The target is a peptidyl-prolyl cis-trans isomerase: MSELIIEDVTEGSGPEAKSGQQVSVHYTGWLKDNGQKFDSSKDRGQPFSFPLGAGHVIKGWDQGVQGMKVGGTRKLTIPAELGYGTRGAGGVIPPNATLVFEVELLGIN

The starting binder is a nanobody, numbered sequentially along its chain: QVQLQESGGGLVQAGGSLRLSCAASGSTDDINTMGWYRQAPGKQREFVAISHGGRTRYAGSVKGRFTISRDNAKNTVYLQMNSLEPEDTAVYYCNVFRGVIEYWGQGTQVTVSA

Predicted structure:
């Protein structure tokens, strides 16, 4: 059984994110096995917003962003079961890939 | 949010060709990865082709017969399917990948008769 690994890089001082809230983040994602970056909101110059706990993002995010405080940064190591599973994402994310994200919580609502 | 609209599916004889299109709308100014998947009855959805940062990749079963192309100005991806076989019969889905979320179209049916 693979598990989500959550590491607080910086604890925020603002409100705590909870399921059901609209959150805004900056993030960068890498493949664990080779360190290759596959996505970053900072490369787009625009924060990413989503409804937490609603299945709009991979399961490792819905689980790993909960409890972050605004201003904080977490490192999430996401096993395939909580990411893109055995399917992967068509040549960008391989099958059974473990993903690493750094997620900075910028705001709630 | 991104909305995806596929078109171009239909019924075709074996050996024939079809061209699928998928237009992305909404928040599209940062889409780097678009692709095609398919699902035959009773099977899992499988990868067909992807365009990522100007690079293309194909499933082995379609390599040499299918060509993905992209019009970045229109945020539209195409799948040219040549030398179609009955085994290519499936619902074809457009996909946009943004690292932490995928967007899927509703699918377009491709049926290849013997």
């Amino acid at each position: 059984m693979s598990e989500l690994i959550i590491e607080d890089v910086t604890e925020g001082s603002g409100p705590e994110a909870k399921s059901g809230q609209q959150v805004s983040v900056h993030y960068t994602g890498w493949l664990k096995d080779n360190g290759q970056k596959f996505d970053s909101s900072k490369d787009r110059g625009q924060p990413f917003s989503f409804p937490l706990g609603a299945g709009h993002v991979i399961k490792g995010w819905d689980q790993g962003v909960q409890g972050m405080k605004v201003g904080g940064t977490r490192k999430l190591t996401i096993p395939a079961e909580l990411g893109y599973g055995t399917r992967g994402a068509g040549g960008v994310i391989p099958p059974n890939a473990t993903l690493v994200f750094e997620v900075e919580l910028l705001g709630i609502n | 949010q991104v909305q995806l609209q596929e078109s171009g599916g239909g019924l075709v004889q074996a050996g024939g060709s079809l061209r699928l299109s998928c237009a992305a709308s909404g928040s599209t100014d940062d889409i780097n990865t678009m692709g095609w998947y398919r699902q035959a009855p009773g099977k899992q959805r499988e990868f067909v082709a992807i365009s990522h940062g100007g690079r293309t990749r194909y499933a082995g079963s379609v390599k040499g017969r299918f060509t993905i192309s992209r019009d970045n100005a229109k945020n539209t991806v195409y799948l040219q399917m040549n030398s179609l076989e009955p085994e290519d019969t499936a619902v074809y889905y457009c996909n946009v990948f943004r690292g932490v979320i995928e967007y899927w179209g509703q699918g377009t049916q491709v049926t290849v008769s013997a």

All structures and binding outcomes here come from computation, not experiment.

## Mutant 1

What happens on changing the binder's threonine 33 to tryptophan, isoleucine 50 to aspartate and valine 100 to leucine? Thr33 (CDR1) grazes target Val92, and Ile50 (CDR2) rests on Gly90. Val100 (CDR3) sits among the target's Tyr27, Phe48, Trp61 and Phe101, with a backbone hydrogen bond to Ile58.

Result: Computed binding goes down. No reliable pose emerges, and the substitutions cannot be judged separately.

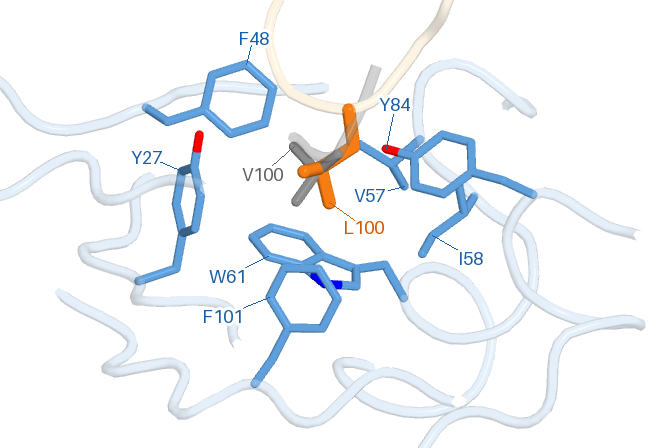
Valine 100 to leucine near target Tyr27, Phe48, Trp61 and Phe101, with the old side chain gray, the new orange and the target blue. Here and below, any dashes link polar atoms that lie close in one sampled model; a bond that most other predictions lack is treated as absent in the text.

## Mutant 2

How does the binder fare with arginine 57 to phenylalanine, phenylalanine 97 to leucine and arginine 98 to histidine? Arg57 (CDR2) hydrogen-bonds to the target's Gly91 backbone. In CDR3, Phe97 lies against target Tyr84, Ala89, Val92 and Ile93, while Arg98 skims Tyr27 and Asp39.

Result: It is a poorer predicted binder, with no trustworthy placement. Phenylalanine cannot supply arginine's hydrogen bond, but any of the three could be responsible.

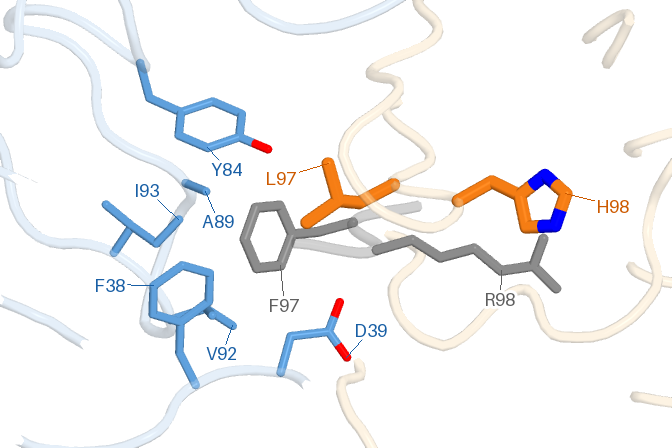
Phenylalanine 97 to leucine and arginine 98 to histidine, near target Asp39, Tyr84 and Val92.

## Mutant 3

What about isoleucine 101 to aspartate? This CDR3 residue touches target His56, and its backbone hydrogen-bonds to Tyr84.

Result: The substitution is predicted to be harmless, and the parent stays. The His56 contact goes but the backbone bond survives, suggesting that the side chain matters little in this pose.

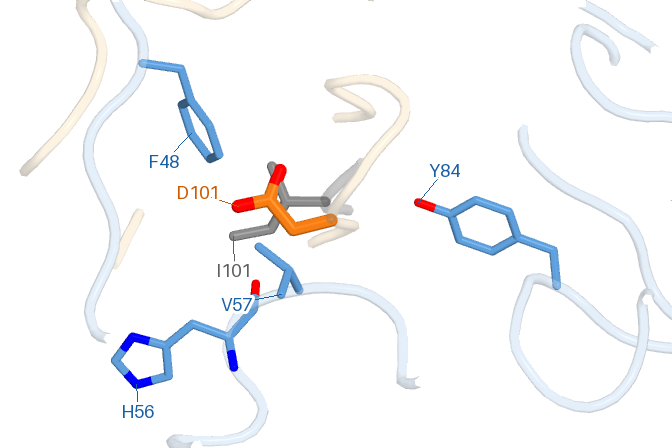
Isoleucine 101 to aspartate, near target His56 and Tyr84.

## Mutant 4

Can CDR3 take glycine 99 to alanine, valine 100 to alanine and glutamate 102 to glutamine? Gly99's backbone bonds to target Tyr84, Val100 occupies the aromatic pocket, and Glu102 touches Tyr84 and forms a salt bridge with Arg87.

Result: Predicted binding is weaker, and the pose is uncertain. An underfilled pocket, a lost charge or a stiffer backbone could each contribute.

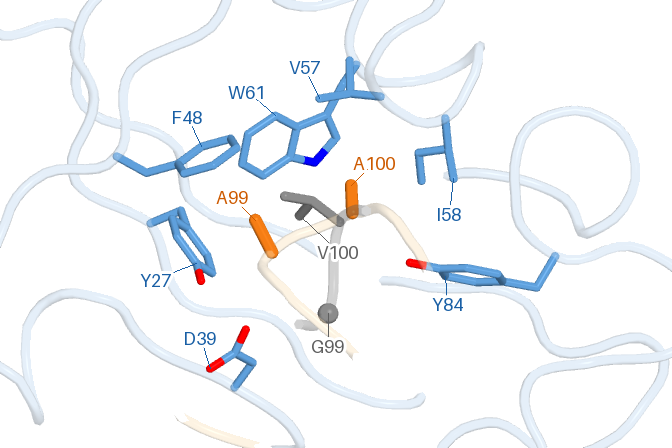
Valine 100 to alanine and glycine 99 to alanine, near target Tyr27, Trp61 and Tyr84.

## Mutant 5

What does aspartate 30 to glutamate do? In CDR1, Asp30 lies against target Arg44 and makes a salt bridge with it.

Result: Computed binding holds about level, so the parent is kept. The longer acid preserves the bridge and also reaches target Gln46, without evident benefit.

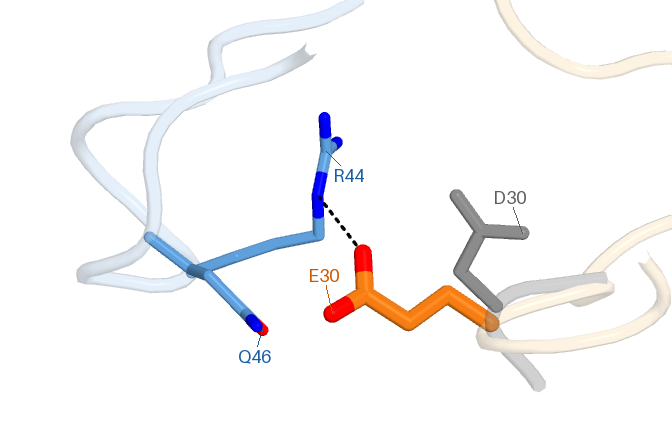
Aspartate 30 to glutamate near target Arg44 and Gln46, with the old binder laid onto the new pose.

## Mutant 6

What follows from threonine 33 to methionine, isoleucine 50 to valine and glutamate 102 to leucine? The first two border target Val92 and Gly90 respectively, and Glu102 pairs with Arg87.

Result: The mutant is inferior by the score and has no dependable pose. Leucine cannot form the salt bridge, a plausible cause that this combination does not isolate.

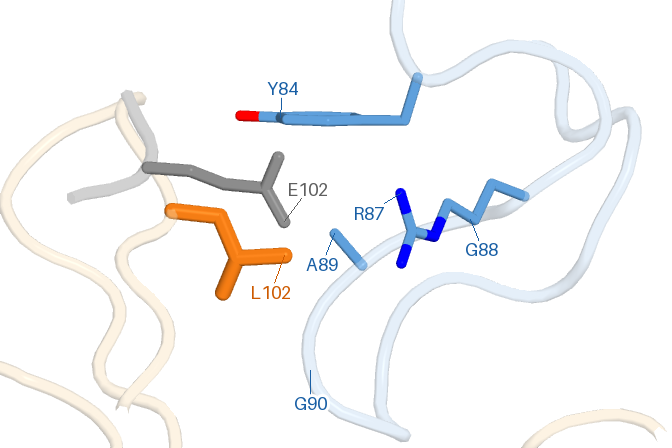
Glutamate 102 to leucine, near target Tyr84 and Arg87.

## Mutant 7

How does isoleucine 101 to arginine compare? Ile101 meets target His56 and bonds through its backbone to Tyr84.

Result: Predicted binding is essentially unchanged, and the parent remains. Arginine keeps both interactions, and binder Ile50 gains contact with target Gly91. This pose appears to tolerate either charge at 101.

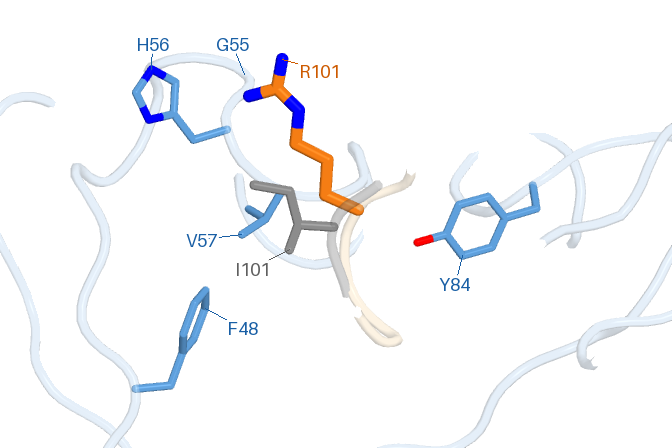
Isoleucine 101 to arginine, near target His56 and Tyr84.

## Mutant 8

What comes of valine 100 to isoleucine? Val100 is surrounded by the rings of target Tyr27, Phe48, Trp61 and Phe101.

Result: The substitution is predicted to be neutral and is not kept. Isoleucine retains those neighbors and the backbone bond to Ile58, so the pocket seems to accept a slightly larger β-branched side chain.

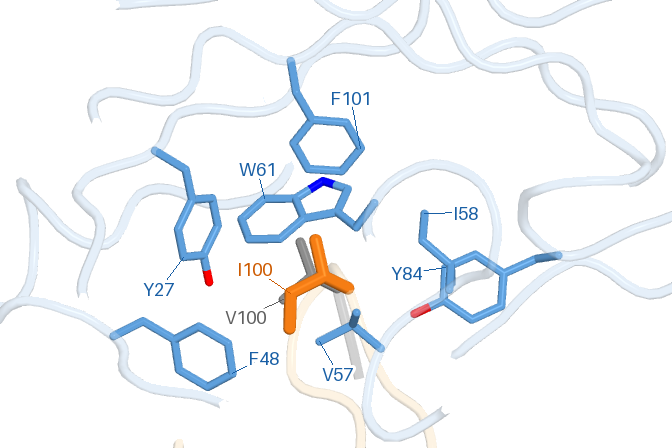
Valine 100 to isoleucine, among target Tyr27, Phe48, Trp61 and Phe101.

## Mutant 9

What if aspartate 30 to asparagine, glycine 53 to tyrosine and phenylalanine 97 to histidine come together? Asp30 pairs with target Arg44, Gly53 (CDR2) has no lasting contact, and Phe97 covers Tyr84, Ala89, Val92 and Ile93.

Result: Computed binding goes up, and this mutant becomes the parent. The pose shifts. Asn30 bonds to the target's Pro47 backbone and touches Phe48, Tyr53 lies on and hydrogen-bonds to Asp39, and His97 only brushes Tyr84 and Ala89.

Elsewhere, binder Asn32 bonds to target Asp39, His52 bonds to the Phe38 backbone, and Arg98 meets Phe48. Binder Gly99 loses its bond to Tyr84, and Val100 leaves Tyr27 and Phe48. The new polar network may outweigh these losses, though no single substitution can be credited.

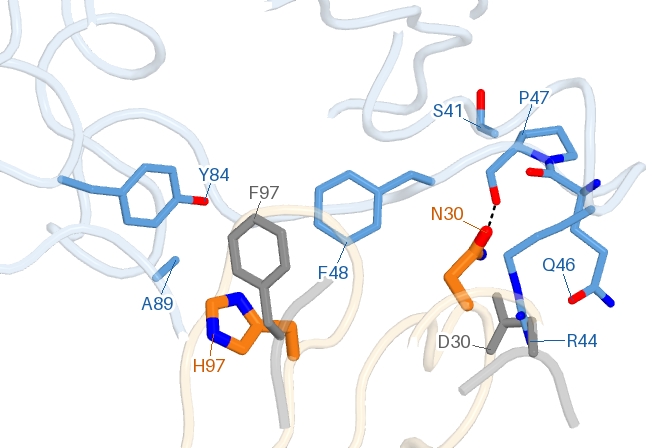
Phenylalanine 97 to histidine and aspartate 30 to asparagine, near target Arg44, Pro47, Phe48 and Tyr84.

## Mutant 10

Where does asparagine 30 to arginine lead? Asn30 hydrogen-bonds to the target's Pro47 backbone and rests on Phe48.

Result: Predicted binding is far weaker, with no credible pose. A long, positive side chain probably suits this spot poorly, given target Arg44 nearby.

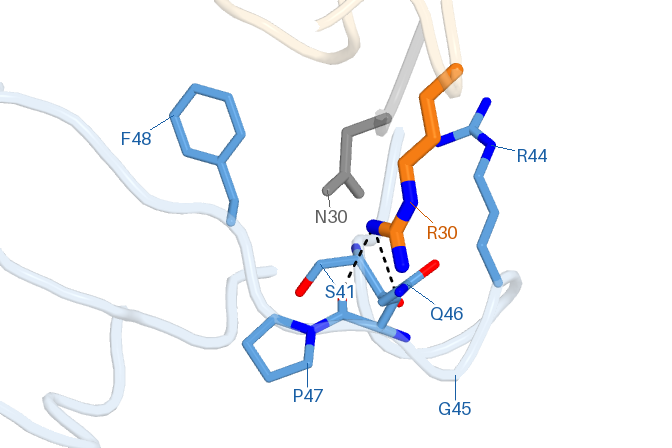
Asparagine 30 to arginine, near target Arg44, Pro47 and Phe48.

## Mutant 11

What is the effect of glutamate 102 to aspartate? Glu102 holds the salt bridge to target Arg87.

Result: Computed binding goes down sharply, and no convincing pose is found. The charge is the same, so the shorter side chain may fail to reach Arg87 properly.

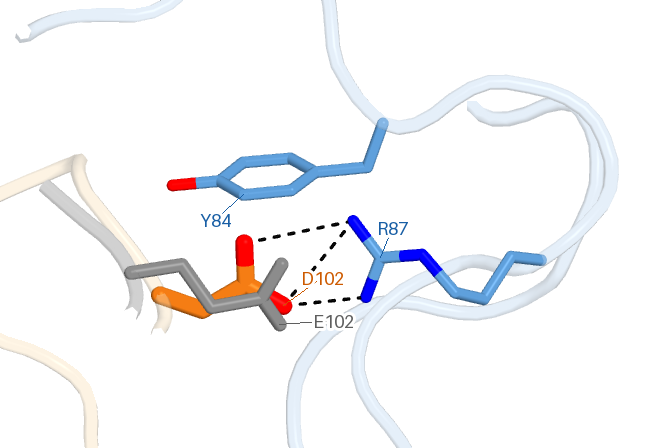
Glutamate 102 to aspartate, near target Tyr84 and Arg87.

## Mutant 12

Does arginine 55 to serine matter? This CDR2 residue has no persistent contact with the target.

Result: The mutant is about equal by the score, and the parent stands. Serine makes no steady contact either, consistent with a position outside the interface.

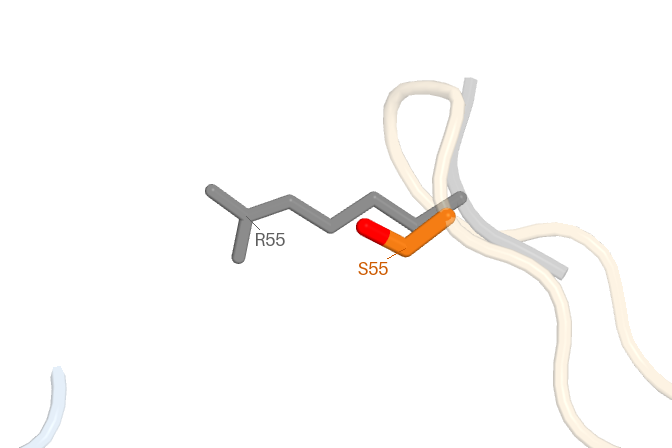
Arginine 55 to serine, with no target residue close enough to draw.

## Mutant 13

How does isoleucine 50 to threonine play out? Ile50 leans on Gly90 in a glycine-rich target loop.

Result: This is a much better predicted binder and the new parent. Thr50 touches both Gly90 and Gly91, and the binder's framework Tyr37 gains a hydrogen bond to target Arg87. A small, polar side chain likely suits the loop's exposed backbone.

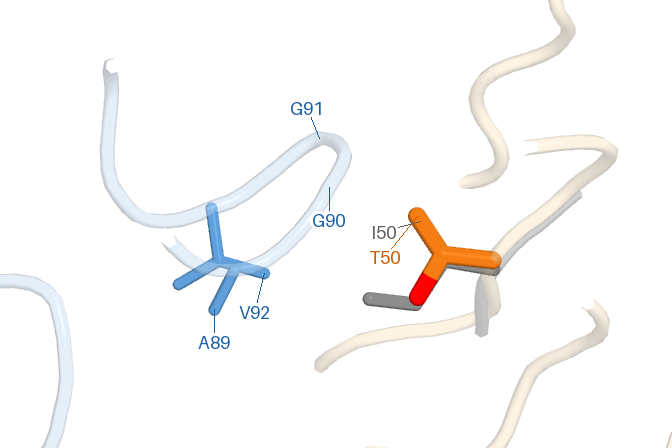
Isoleucine 50 to threonine, beside target Gly90 and Gly91.

## Mutant 14

What does histidine 97 to leucine bring? In the current parent, His97 lies against target Tyr84.

Result: The substitution is predicted to be helpful and is carried forward. Leu97 settles on target Ala89 and Gly90. Binder Thr33 reaches Gly90, Tyr37 trades Arg87 for the Gly91 backbone, and framework Phe47 moves from Gly90 to Gly91, while Arg57 loses its packing on Gly91.

A compact nonpolar side chain may fit this loop better than histidine. Leucine also appears in mutant 2, but with other substitutions and a different parent.

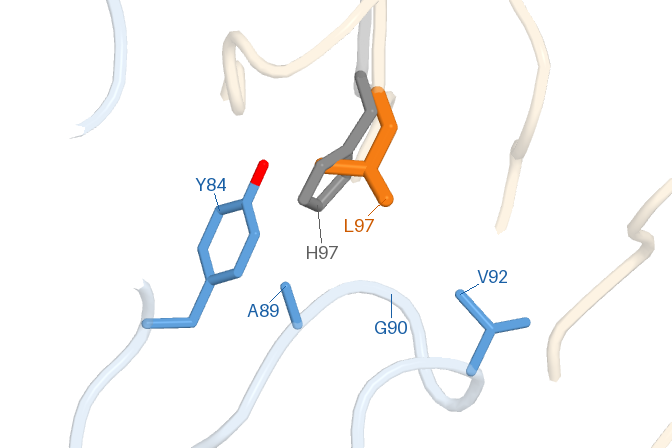
Histidine 97 to leucine, near target Tyr84, Ala89 and Gly90.

## Mutant 15

What happens with tyrosine 53 to tryptophan? Tyr53 rests on target Asp39 and hydrogen-bonds to Asp39, Arg44 and the Ser40 backbone.

Result: The mutant is far inferior by the score. Trp53 merely lies against Arg44, which suggests that tyrosine's hydroxyl and fit matter more than aromatic bulk.

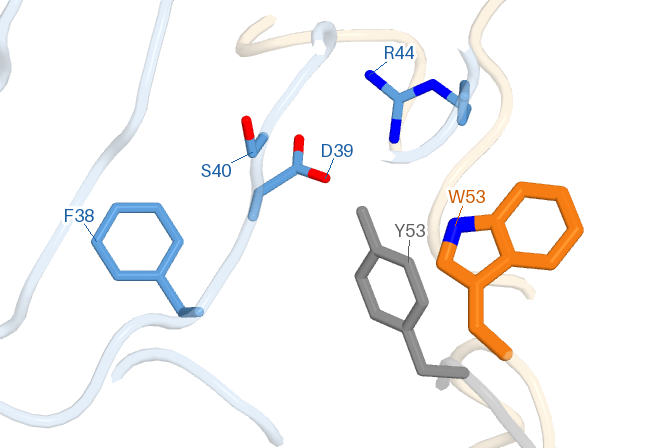
Tyrosine 53 to tryptophan, near target Asp39, Ser40 and Arg44.

## Mutant 16

How does isoleucine 101 to aspartate fare in this parent? Ile101 now nestles against target Phe48, His56 and Val57.

Result: The substitution is predicted to be very harmful. Asp101 keeps His56 and Val57 and bonds to the Val57 backbone, and binder Gln1 bonds to His56, but the Phe48 contact disappears. Unlike in mutant 3, this position probably now needs a hydrophobic side chain.

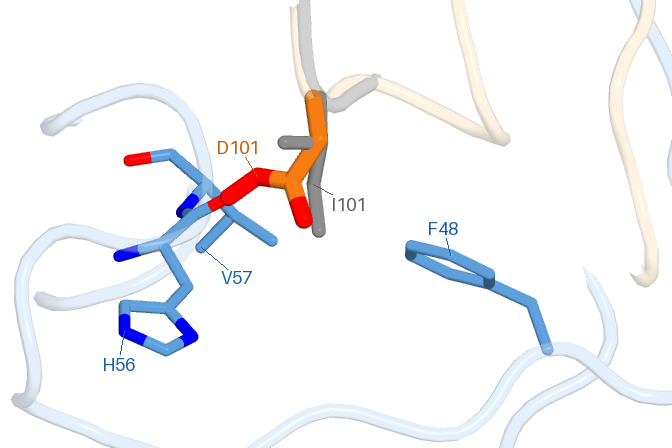
Isoleucine 101 to aspartate, near target Phe48, His56 and Val57.

## The best design

Mutant 14 is the best overall, with a confidently modelled interface and far stronger predicted binding than the start. It carries Asn30, Thr50, Tyr53 and Leu97.

Its sequence is: QVQLQESGGGLVQAGGSLRLSCAASGSTDNINTMGWYRQAPGKQREFVATSHYGRTRYAGSVKGRFTISRDNAKNTVYLQMNSLEPEDTAVYYCNVLRGVIEYWGQGTQVTVSA

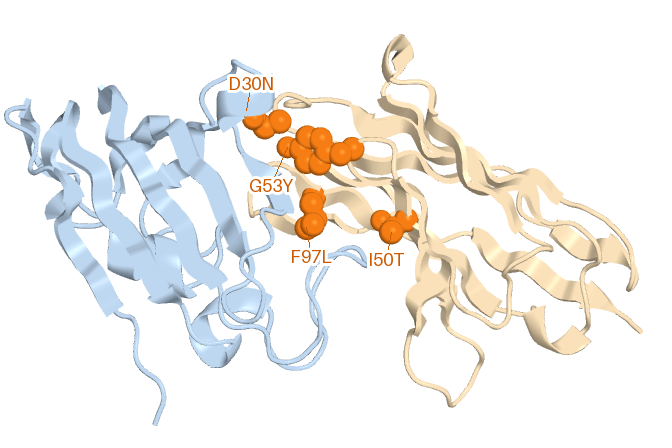
The final complex, with the target pale blue, the binder pale orange and side chains that differ from the start as orange spheres.

## What the target wants

The predictions favor a β-branched hydrophobic residue at binder position 100, where valine meets target Val57, Ile58, Trp61 and Phe101. Beside it, they favor isoleucine at 101 against Phe48, and glutamate at 102 to reach Arg87.

Around target Asp39 and Arg44, they favor neutral hydrogen-bonding side chains: the binder's Asn30, Asn32 and Tyr53. Along the target's Ala89 to Gly91 loop, they favor nonpolar Leu97 and small, polar Thr50, which in the final model bonds to the loop's backbone, as Tyr37 and Arg57 do.

In the shifted pose, they argue against arginine at 30, tryptophan at 53 and aspartate at 101 or 102. Tolerance seen in one pose may not carry over to another.